# Reshaping a nanobody against cellular retinoic acid binding protein 2

Our target was cellular retinoic acid binding protein 2, a small protein that carries retinoic acid inside the cell. The site combined a helical region, rich in hydrophobic side chains, with neighbouring loops and strands that bear several charged ones.

The target sequence: MPNFSGNWKMKHSENFEELLKALGVNVMLRKIAVAAASKPAVEIKQDGETFYIKTFTTVRTTEINFKIGEEFEEQTVDGRPCKSLAKWESENKMVCEQRLLKGEGPKTSWSREMTNDGELILTMTADDVVCTRIYVRE

The starting nanobody: ELQLVESGGGLVQAGGSLTVSCAASGRTISTFHLGWSRQAPGKERELVAVIAVDGTTLYADTVKGRFTISRDNAKNTLYLQMNSLKPEDTAMYYCAAGSTRLLTPIYWGQGTQVTVSG

Folding the sequences together gives this model.
């Protein structure tokens, strides 16, 4: 199994503003978030099936801790509290389904996949809209 | 509750300058992303300038180099300095405040009219 641990920097981002629009984020906040995403960094620590993921942007820092197969609390991309459950889809890819703790909204999920070249692919989904980000180790 | 009141609009000649202000009350602006939008008759509201909580500024291409957004947290006031004004800058100008959380609604002021003649 690949080890996701490392400090990662984003080399490519596709559809992030479209994802935020699908989530109902207004144009002012979308423009700020896209500008902040121009230099995001990610720190991952993996110990077996247990993950710590810290994401840095100019406007906020988020941290999640989880174990594969066990529900955990986090926030959707647009900041709504949710229950998440990450599972291996293959030895190189985990997928995470999310459900909101309160209310209704677009269906959200994410996946993280390690490529054979050692790149990290993050996919974030809101209904039919898919945002793809590619990271490389620093 | 955050309330926003714009002022400083008026009639100005093409090529001239004008500063519009947005006074905030009820809450401090220091924790908000702030911005200016405008709406000309028959057109959709257009985002003009944004200043993020961390001081990062963003401008629409149509105003880059001519407009400057700033804020004074001590006076709880947002500003838009508009230079080299053109007739197409004629619009109602609205200030806006958004929380750093993406879910929260935007607070809007009532607007101040800027009319550029000539």
């Amino acid at each position: 199994m690949p080890n996701f641990s490392g400090n990662w920097k984003m080399k490519h981002s596709e559809n992030f503003e479209e994802l935020l629009k699908a989530l109902g984020v207004n144009v002012m906040l979308r423009k700020i978030a896209v500008a902040a995403a121009s230099k995001p960094a990610v720190e991952i620590k993996q110990d077996g099936e247990t993950f710590y993921i810290k994401t840095f942007t100019t406007v906020r820092t988020t941290e999640i801790n989880f174990k594969i197969g066990e529900e955990f609390e986090e926030q959707t991309v647009d900041g709504r509290p949710c229950k998440s459950l990450a599972k291996w889809e293959s030895e190189n890819k985990m997928v995470c389904e999310q459900r909101l703790l309160k209310g209704e909204g677009p269906k959200t999920s994410w996946s993280r996949e390690m490529t054979n070249d050692g790149e990290l692919i993050l996919t974030m989904t809101a209904d039919d809209v898919v945002c793809t980000r590619i990271y490389v180790r620093e | 509750e955050l309330q926003l009141v714009e002022s400083g609009g008026g009639l100005v000649q093409a090529g001239g300058s004008l500063t519009v202000s947005c006074a905030a009350s009820g809450r401090t602006i220091s924790t908000f992303h702030l911005g200016w939008s405008r709406q000309a008759p028959g057109k959709e509201r257009e985002l003009v300038a944004v200043i993020a909580v961390d001081g990062t500024t963003l401008y629409a291409d149509t105003v880059k180099g001519r407009f400057t957004i700033s804020r004074d947290n001590a006076k709880n006031t947002l500003y838009l300095q508009m230079n080299s004004l053109k007739p197409e800058d004629t619009a109602m100008y609205y200030c806006a405040a958004g929380s750093t959380r993406l879910l929260t609604p935007i607070y809007w002021g009532q607007g101040t009219q800027v009319t550029v003649s000539g």

Residues are numbered sequentially along each chain, so the usual antibody numbering does not apply. Every structure and binding outcome here was predicted, and none was measured.

In the starting model, the binder's His33 in CDR1, Leu47 in the framework, and Val50, Ala52 and Leu58 in CDR2 lay against the target between Val27 and Ala35. From CDR3, Ala96 met the target's Met28, Leu102 its Leu29 and Asp78, Leu103 its Arg80, and Ile106 its Asn26. Each round was built on the best design so far, which we will call the parent, and compared with it.

## Round 1: L102N

We began in CDR3 with L102N, and the variant was predicted to bind more strongly than its parent. The leucine had rested against the target's Leu29 and Asp78, whereas the polar asparagine met Gly79. The pose shifted too, and the binder's Leu103 gained contacts with the target's Val25, Leu29 and Val59. So the benefit may have come from letting a neighbour settle onto hydrophobic surface. L102N was carried forward.

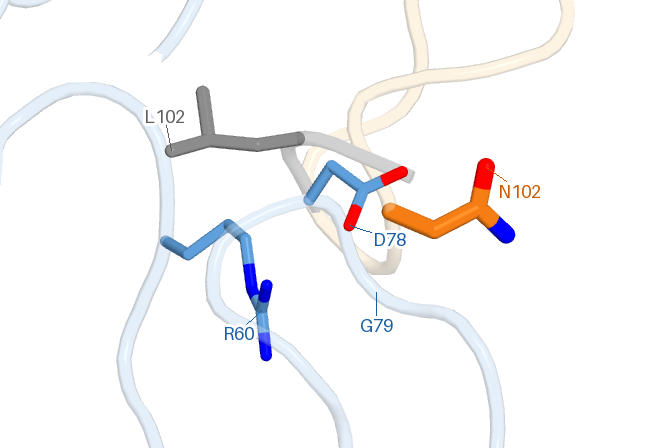
L102N near target Arg60, Asp78 and Gly79, with the old binder laid onto the new pose, the old side chain gray, the new one orange and target residues blue. The close-ups each come from a single predicted structure, whose polar contacts are dashed; only those that persist from model to model count as bonds in the text.

## Round 2: L103M and T104Q

With L103M and T104Q, both in CDR3, the binder's predicted hold on the target tightened. Methionine gave up the leucine's contacts with target Val59 and Arg60, but kept Val25, Leu29 and a backbone-to-backbone hydrogen bond with Asp78.

Now consider binder position 104. Threonine had only grazed the target's Asp78. The longer glutamine hydrogen-bonded to it and to the backbone of Leu23, and lay against Arg80. The binder's Val53 and Asp54 also picked up target Val59. An amide reaching two polar partners is an attractive explanation, although the mutations were not tested separately. Both were kept.

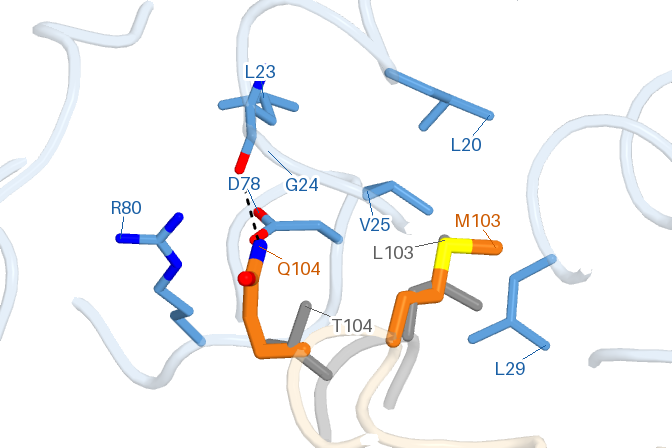
L103M and T104Q among target residues including Leu23, Val25, Leu29, Asp78 and Arg80.

## Round 3: V53L and D54T

Once V53L and D54T were swapped into CDR2, the nanobody was predicted to bind much like the parent. Leu53 lost the valine's contact with target Val59. Thr54 merely brushed target Thr58 and Val59, without the aspartate's hydrogen bond to Thr58, and the binder's Ala52 came off target Ile32. Losing all this at no clear cost suggests that these contacts contributed little. The parent stayed.

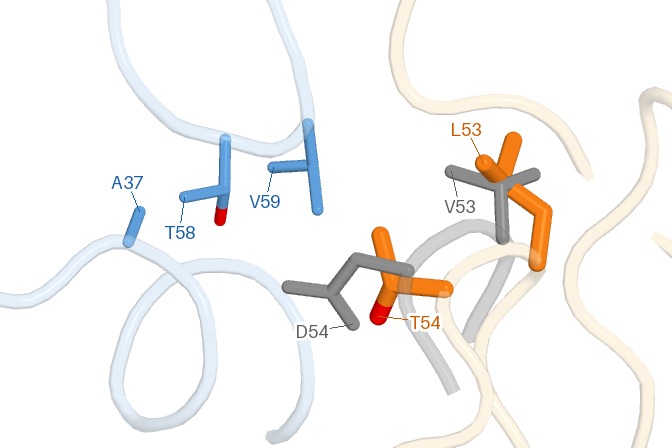
V53L and D54T beside target Ala37, Thr58 and Val59.

## Round 4: H33M

H33M, in CDR1, was a major predicted setback. The histidine had touched the target's Leu29, Ile32 and Val59, spanning helix and loop. With methionine, the binder could not be placed reliably, so we have no new contacts to inspect. Perhaps a flat, partly polar ring provided a fit that a flexible chain could not. His33 remained.

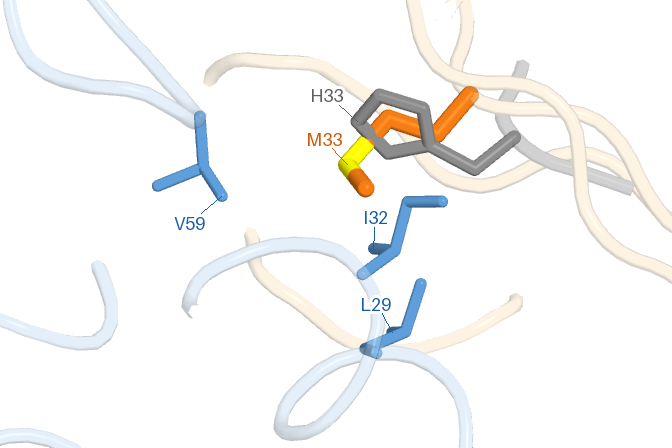
H33M with target Leu29, Ile32 and Val59.

## Round 5: M103F

The M103F variant's engagement with the target was predicted to fade. This CDR3 phenylalanine kept the methionine's contacts with target Val25, Leu29 and Asp78, and added Leu20, Ala33 and Val77. What disappeared was the backbone hydrogen bond to Asp78. The rigid ring may have fitted only by displacing the loop's backbone, a reminder that touching more residues need not help. Methionine was retained.

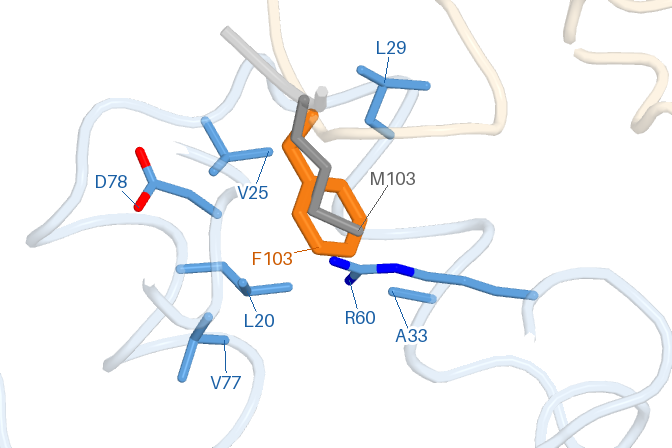
M103F among target residues including Leu20, Val25, Leu29, Ala33, Val77 and Asp78.

## Round 6: D54E and L58E

Next came D54E and L58E in CDR2, and computed binding was weaker than the parent's. Asp54 had hydrogen-bonded to target Thr58 and touched Val59, while Glu54 found no lasting partner. Leu58 had lain against target Lys31 and Ala35, while Glu58 only skimmed Ala35. The binder's Val53 also lost target Val59.

Notice that a nearby lysine did not guarantee a salt bridge. Since round 3 tolerated similar losses at positions 53 and 54, suspicion falls on position 58, though it was not isolated. Neither mutation was kept.

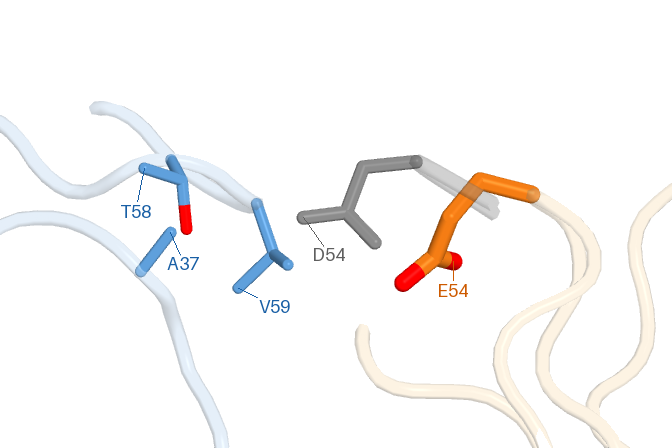
D54E near target Ala37, Thr58 and Val59.

## Round 7: L34Q and L58V

With L34Q in CDR1 and L58V in CDR2, the modelled grip loosened. Binder position 34 hardly reached the target's Met28 before or after. The shorter Val58 kept target Lys31 but lost Ala35. Meanwhile, the binder's Val53 and Asp54 left target Val59, and the hydrogen bond to Thr58 went too. Reduced reach could explain this, but so could a polar glutamine at a position that usually faces a nanobody's core. The parent stood.

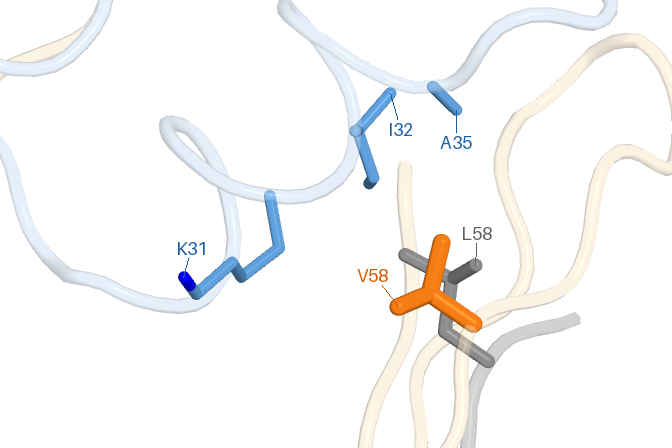
L58V beside target Lys31, Ile32 and Ala35.

## Round 8: G35F and Q104D

Swapping in G35F in CDR1 and Q104D in CDR3 left a far weaker predicted binder. No trustworthy pose emerged. In the parent, Gly35 had sat just within reach of target Met28, and Gln104 had bonded to target Leu23 and Asp78. There may have been no room for a phenyl ring, and aspartate would bring a shorter, negative side chain toward Asp78. Either could have done the damage, and both were dropped.

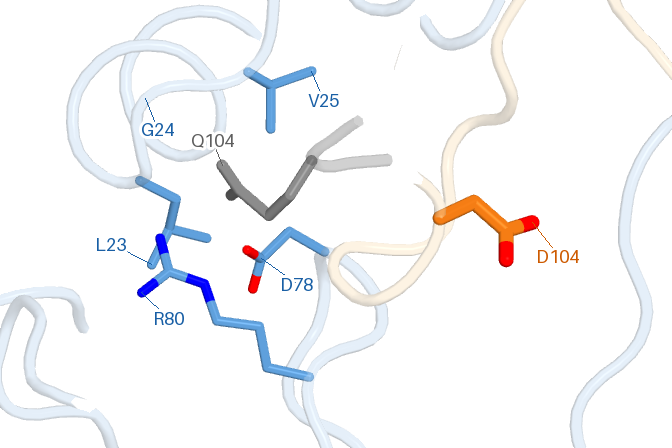
Q104D near target Leu23, Asp78 and Arg80, with the variant laid onto the parent's pose.

## Round 9: V50I and T100W

V50I in CDR2 with T100W in CDR3 was, by prediction, a step backward. Isoleucine met the target's Met28 and Ile32, just as valine had. Thr100 had lightly touched target Val59 and Arg60, whereas tryptophan pressed against Leu20, Leu29, Ala33 and Arg60. However, the binder's Met103 lost target Leu29 and its backbone bond to Asp78, and binder Val53 lost target Val59. As in round 5, a big ring may have gained its contacts at the loop's expense. The pair was set aside.

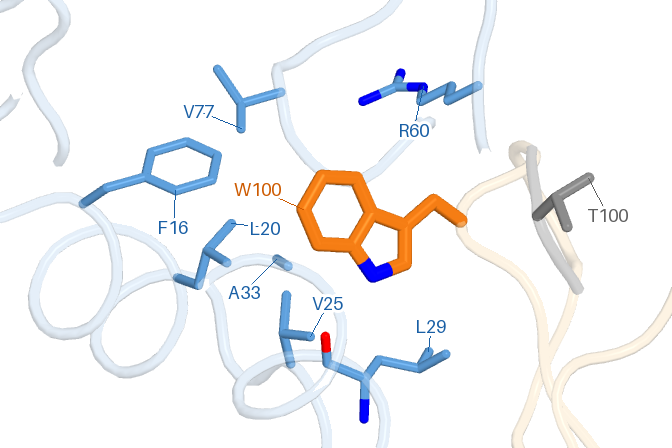
T100W near target Leu20, Leu29, Ala33 and Arg60, with the old binder laid onto the new pose.

## Round 10: A52M and R101E

With A52M in CDR2 and R101E in CDR3, predicted engagement intensified. Met52 touched the target's Ile32, as alanine had. Glu101, like the arginine, made only glancing contacts around target Arg60, Gln75, Asp78 and Gly79, now with Val59 as well. Next door, the binder's Thr100 settled against target Val59 and hydrogen-bonded to its backbone. Binder His33, Val53 and Asp54 lost, respectively, contact with target Leu29, contact with Val59 and the bond to Thr58.

Reversing the charge near Arg60 may have helped the loop approach, or methionine may have covered Ile32 better. The contacts do not decide it. Both mutations joined the parent.

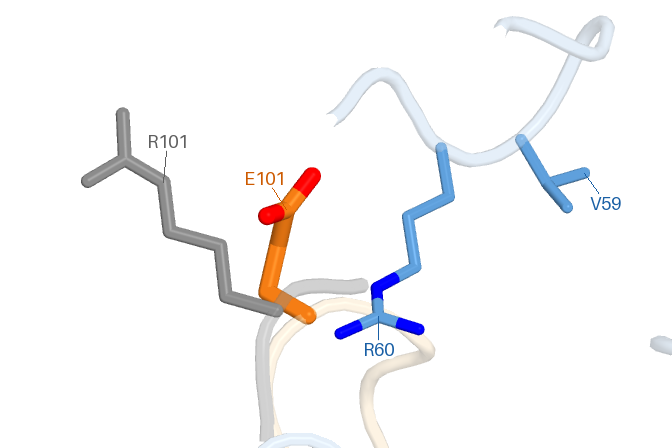
R101E beside target Val59 and Arg60.

## Round 11: T31D and Q104E

The variant with T31D in CDR1 and Q104E in CDR3 was predicted to bind far less strongly than the parent. Binder position 31 had no stable contact either way. Glu104 lost both of the glutamine's hydrogen bonds and its contact with target Arg80. The binder's Thr100 and Met103 also lost their bonds to the target's backbone, although Ile106 gained target Leu29.

Glutamate has nearly the shape of glutamine, but its charged side chain cannot donate hydrogen bonds and would repel the target's Asp78. That makes it the likelier culprit, without clearing T31D. Neither was kept.

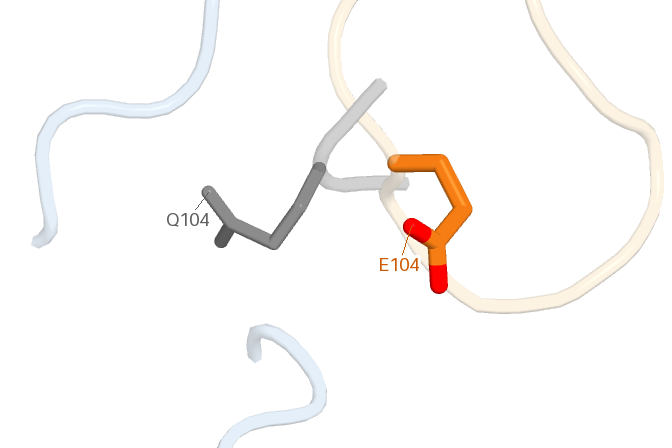
Q104E, with the old binder laid onto the new pose and no target residue close enough to draw.

## Round 12: T100L and M103K

With T100L and M103K in CDR3, the computed hold loosened sharply. Leu100, lacking a hydroxyl, gave up the bond to target Val59 and met Leu29 and Ile32 instead. Lys103 left the methionine's hydrophobic patch and backbone bond, ending up against the target's Arg80, positive beside positive. The binder's Gln104 lost both hydrogen bonds and its Val50 lost target Met28, while its Ile106 gained target Leu29. Together, the mutations seem to have unseated the loop, and both were discarded.

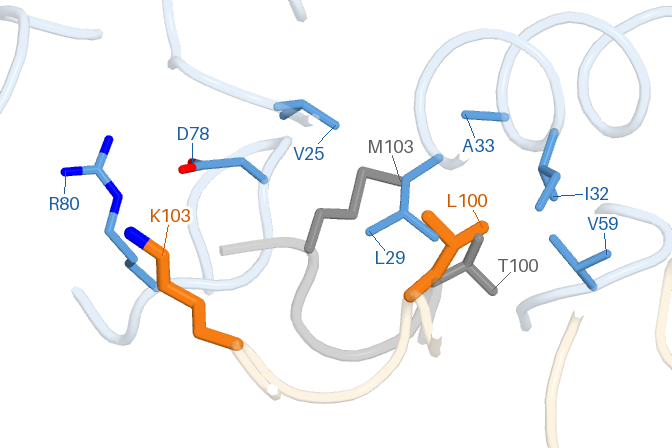
T100L and M103K among target residues including Leu29, Ile32, Val59, Asp78 and Arg80.

## Round 13: Q104W

Swapping in Q104W alone produced a much weaker predicted binder. The CDR3 tryptophan leaned on target Val25 and Asp78, but made neither of the glutamine's hydrogen bonds. The binder's Val50 also lost target Met28, and its Thr100 let go of target Val59. Here position 104 was isolated, and with rounds 8 and 11 the result suggests a need for a slim, neutral hydrogen-bond donor. Glutamine stayed.

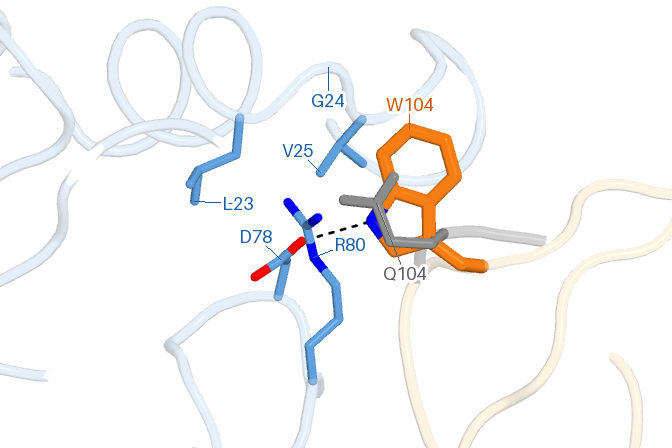
Q104W near target Leu23, Val25, Asp78 and Arg80.

## Round 14: P105E and I106V

P105E with I106V, further along CDR3, was predicted to be roughly a wash. Proline had scarcely touched the target's Leu29, and glutamate made no consistent contact. Isoleucine had rested on target Asn26, while the smaller valine only brushed Asn26 and Leu29. Apparently neither original side chain was contributing much. The parent was unchanged.

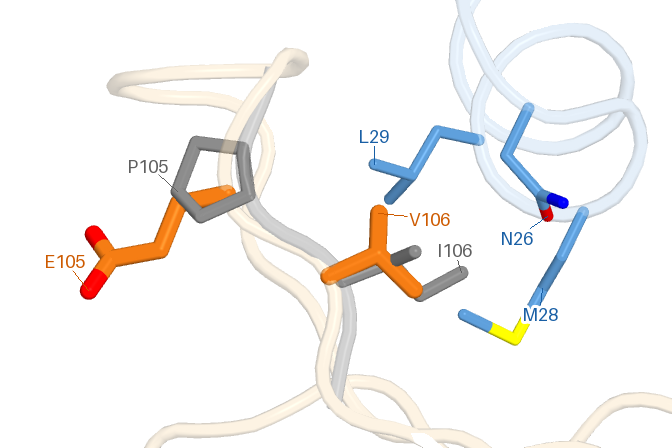
P105E and I106V beside target Asn26, Met28 and Leu29.

## Round 15: L34D and G35E

With L34D and G35E in CDR1, predicted engagement fell away steeply. Both original residues had made only marginal contact with the target's Met28, and the variant had no dependable pose, so contacts tell us little. Two adjacent acids in a probably buried stretch may have disturbed the nanobody's fold or its hydrophobic binding face. They were not carried forward.

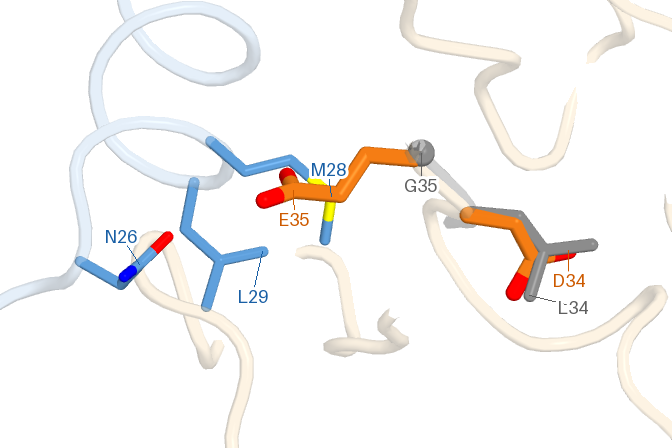
L34D and G35E near target Asn26, Met28 and Leu29, with the variant laid onto the parent's pose.

## Round 16: S99T and I106F

For S99T and I106F in CDR3, predicted binding was stronger than the parent's. Threonine, like serine, only grazed the target's Leu29. Phenylalanine kept the isoleucine's contact with target Asn26 and extended over Met28 and Leu29. The binder's Asn102 gained target Gly79 and its Met103 gained target Leu20, while its Leu47 and Leu58 left target Lys31 and its Ala96 left target Met28. A ring covering hydrophobic helix surface is a plausible cause, though S99T may have contributed. Both were kept.

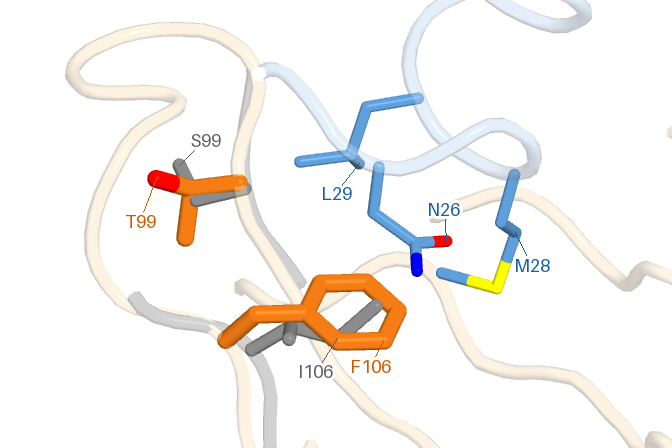
S99T and I106F with target Asn26, Met28 and Leu29.

## A52M, S99T, R101E, L102N, L103M, T104Q and I106F together

Round 16 gave us the best design overall. Its interface was modelled with confidence, and it was predicted to bind far better than the starting nanobody.

The final sequence: ELQLVESGGGLVQAGGSLTVSCAASGRTISTFHLGWSRQAPGKERELVAVIMVDGTTLYADTVKGRFTISRDNAKNTLYLQMNSLKPEDTAMYYCAAGTTENMQPFYWGQGTQVTVSG

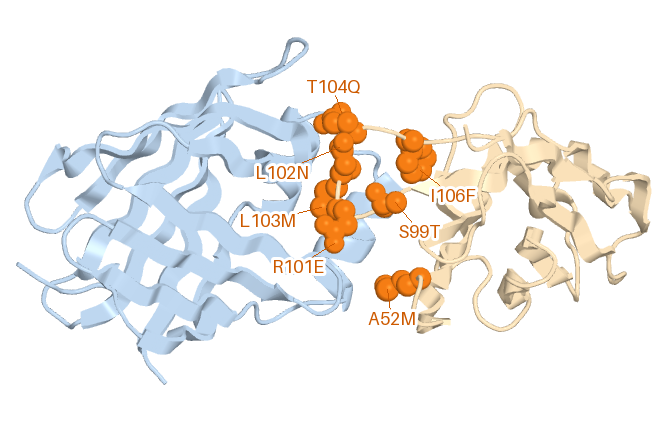
The whole final complex, with the target pale blue, the binder pale orange and side chains that differ from the start as orange spheres.

So what did this target want? The predictions favored a CDR3 secured by hydrogen bonds. Thr100 offered a small hydroxyl side chain to the backbone of target Val59, and its own backbone bonded to Arg60. Met103 laid a flexible hydrophobic chain over target Leu20, Val25 and Leu29 while pairing backbones with Asp78. Gln104 bridged target Leu23 and Asp78 with a neutral amide. Beside these, polar Asn102 was preferred to leucine and sat by target Gly79.

The predictions also favored largely hydrophobic cover for the target's Met28, Leu29 and Ile32, supplied by the binder's Leu47, Val50, Met52 and Phe106, along with the ring of His33. Binder positions 53, 54 and 105 appeared more forgiving.

They disfavored designs with acids or tryptophan at binder position 104, lysine at 103 paired with leucine at 100, methionine at 33, polar or bulky replacements at 34 and 35, or glutamate or valine at 58, although many of these were tested only in pairs. Designs with large rings at 100 or 103 also fared worse, which suggests that extra hydrophobic contact here is worth having only while the loop's hydrogen bonds survive.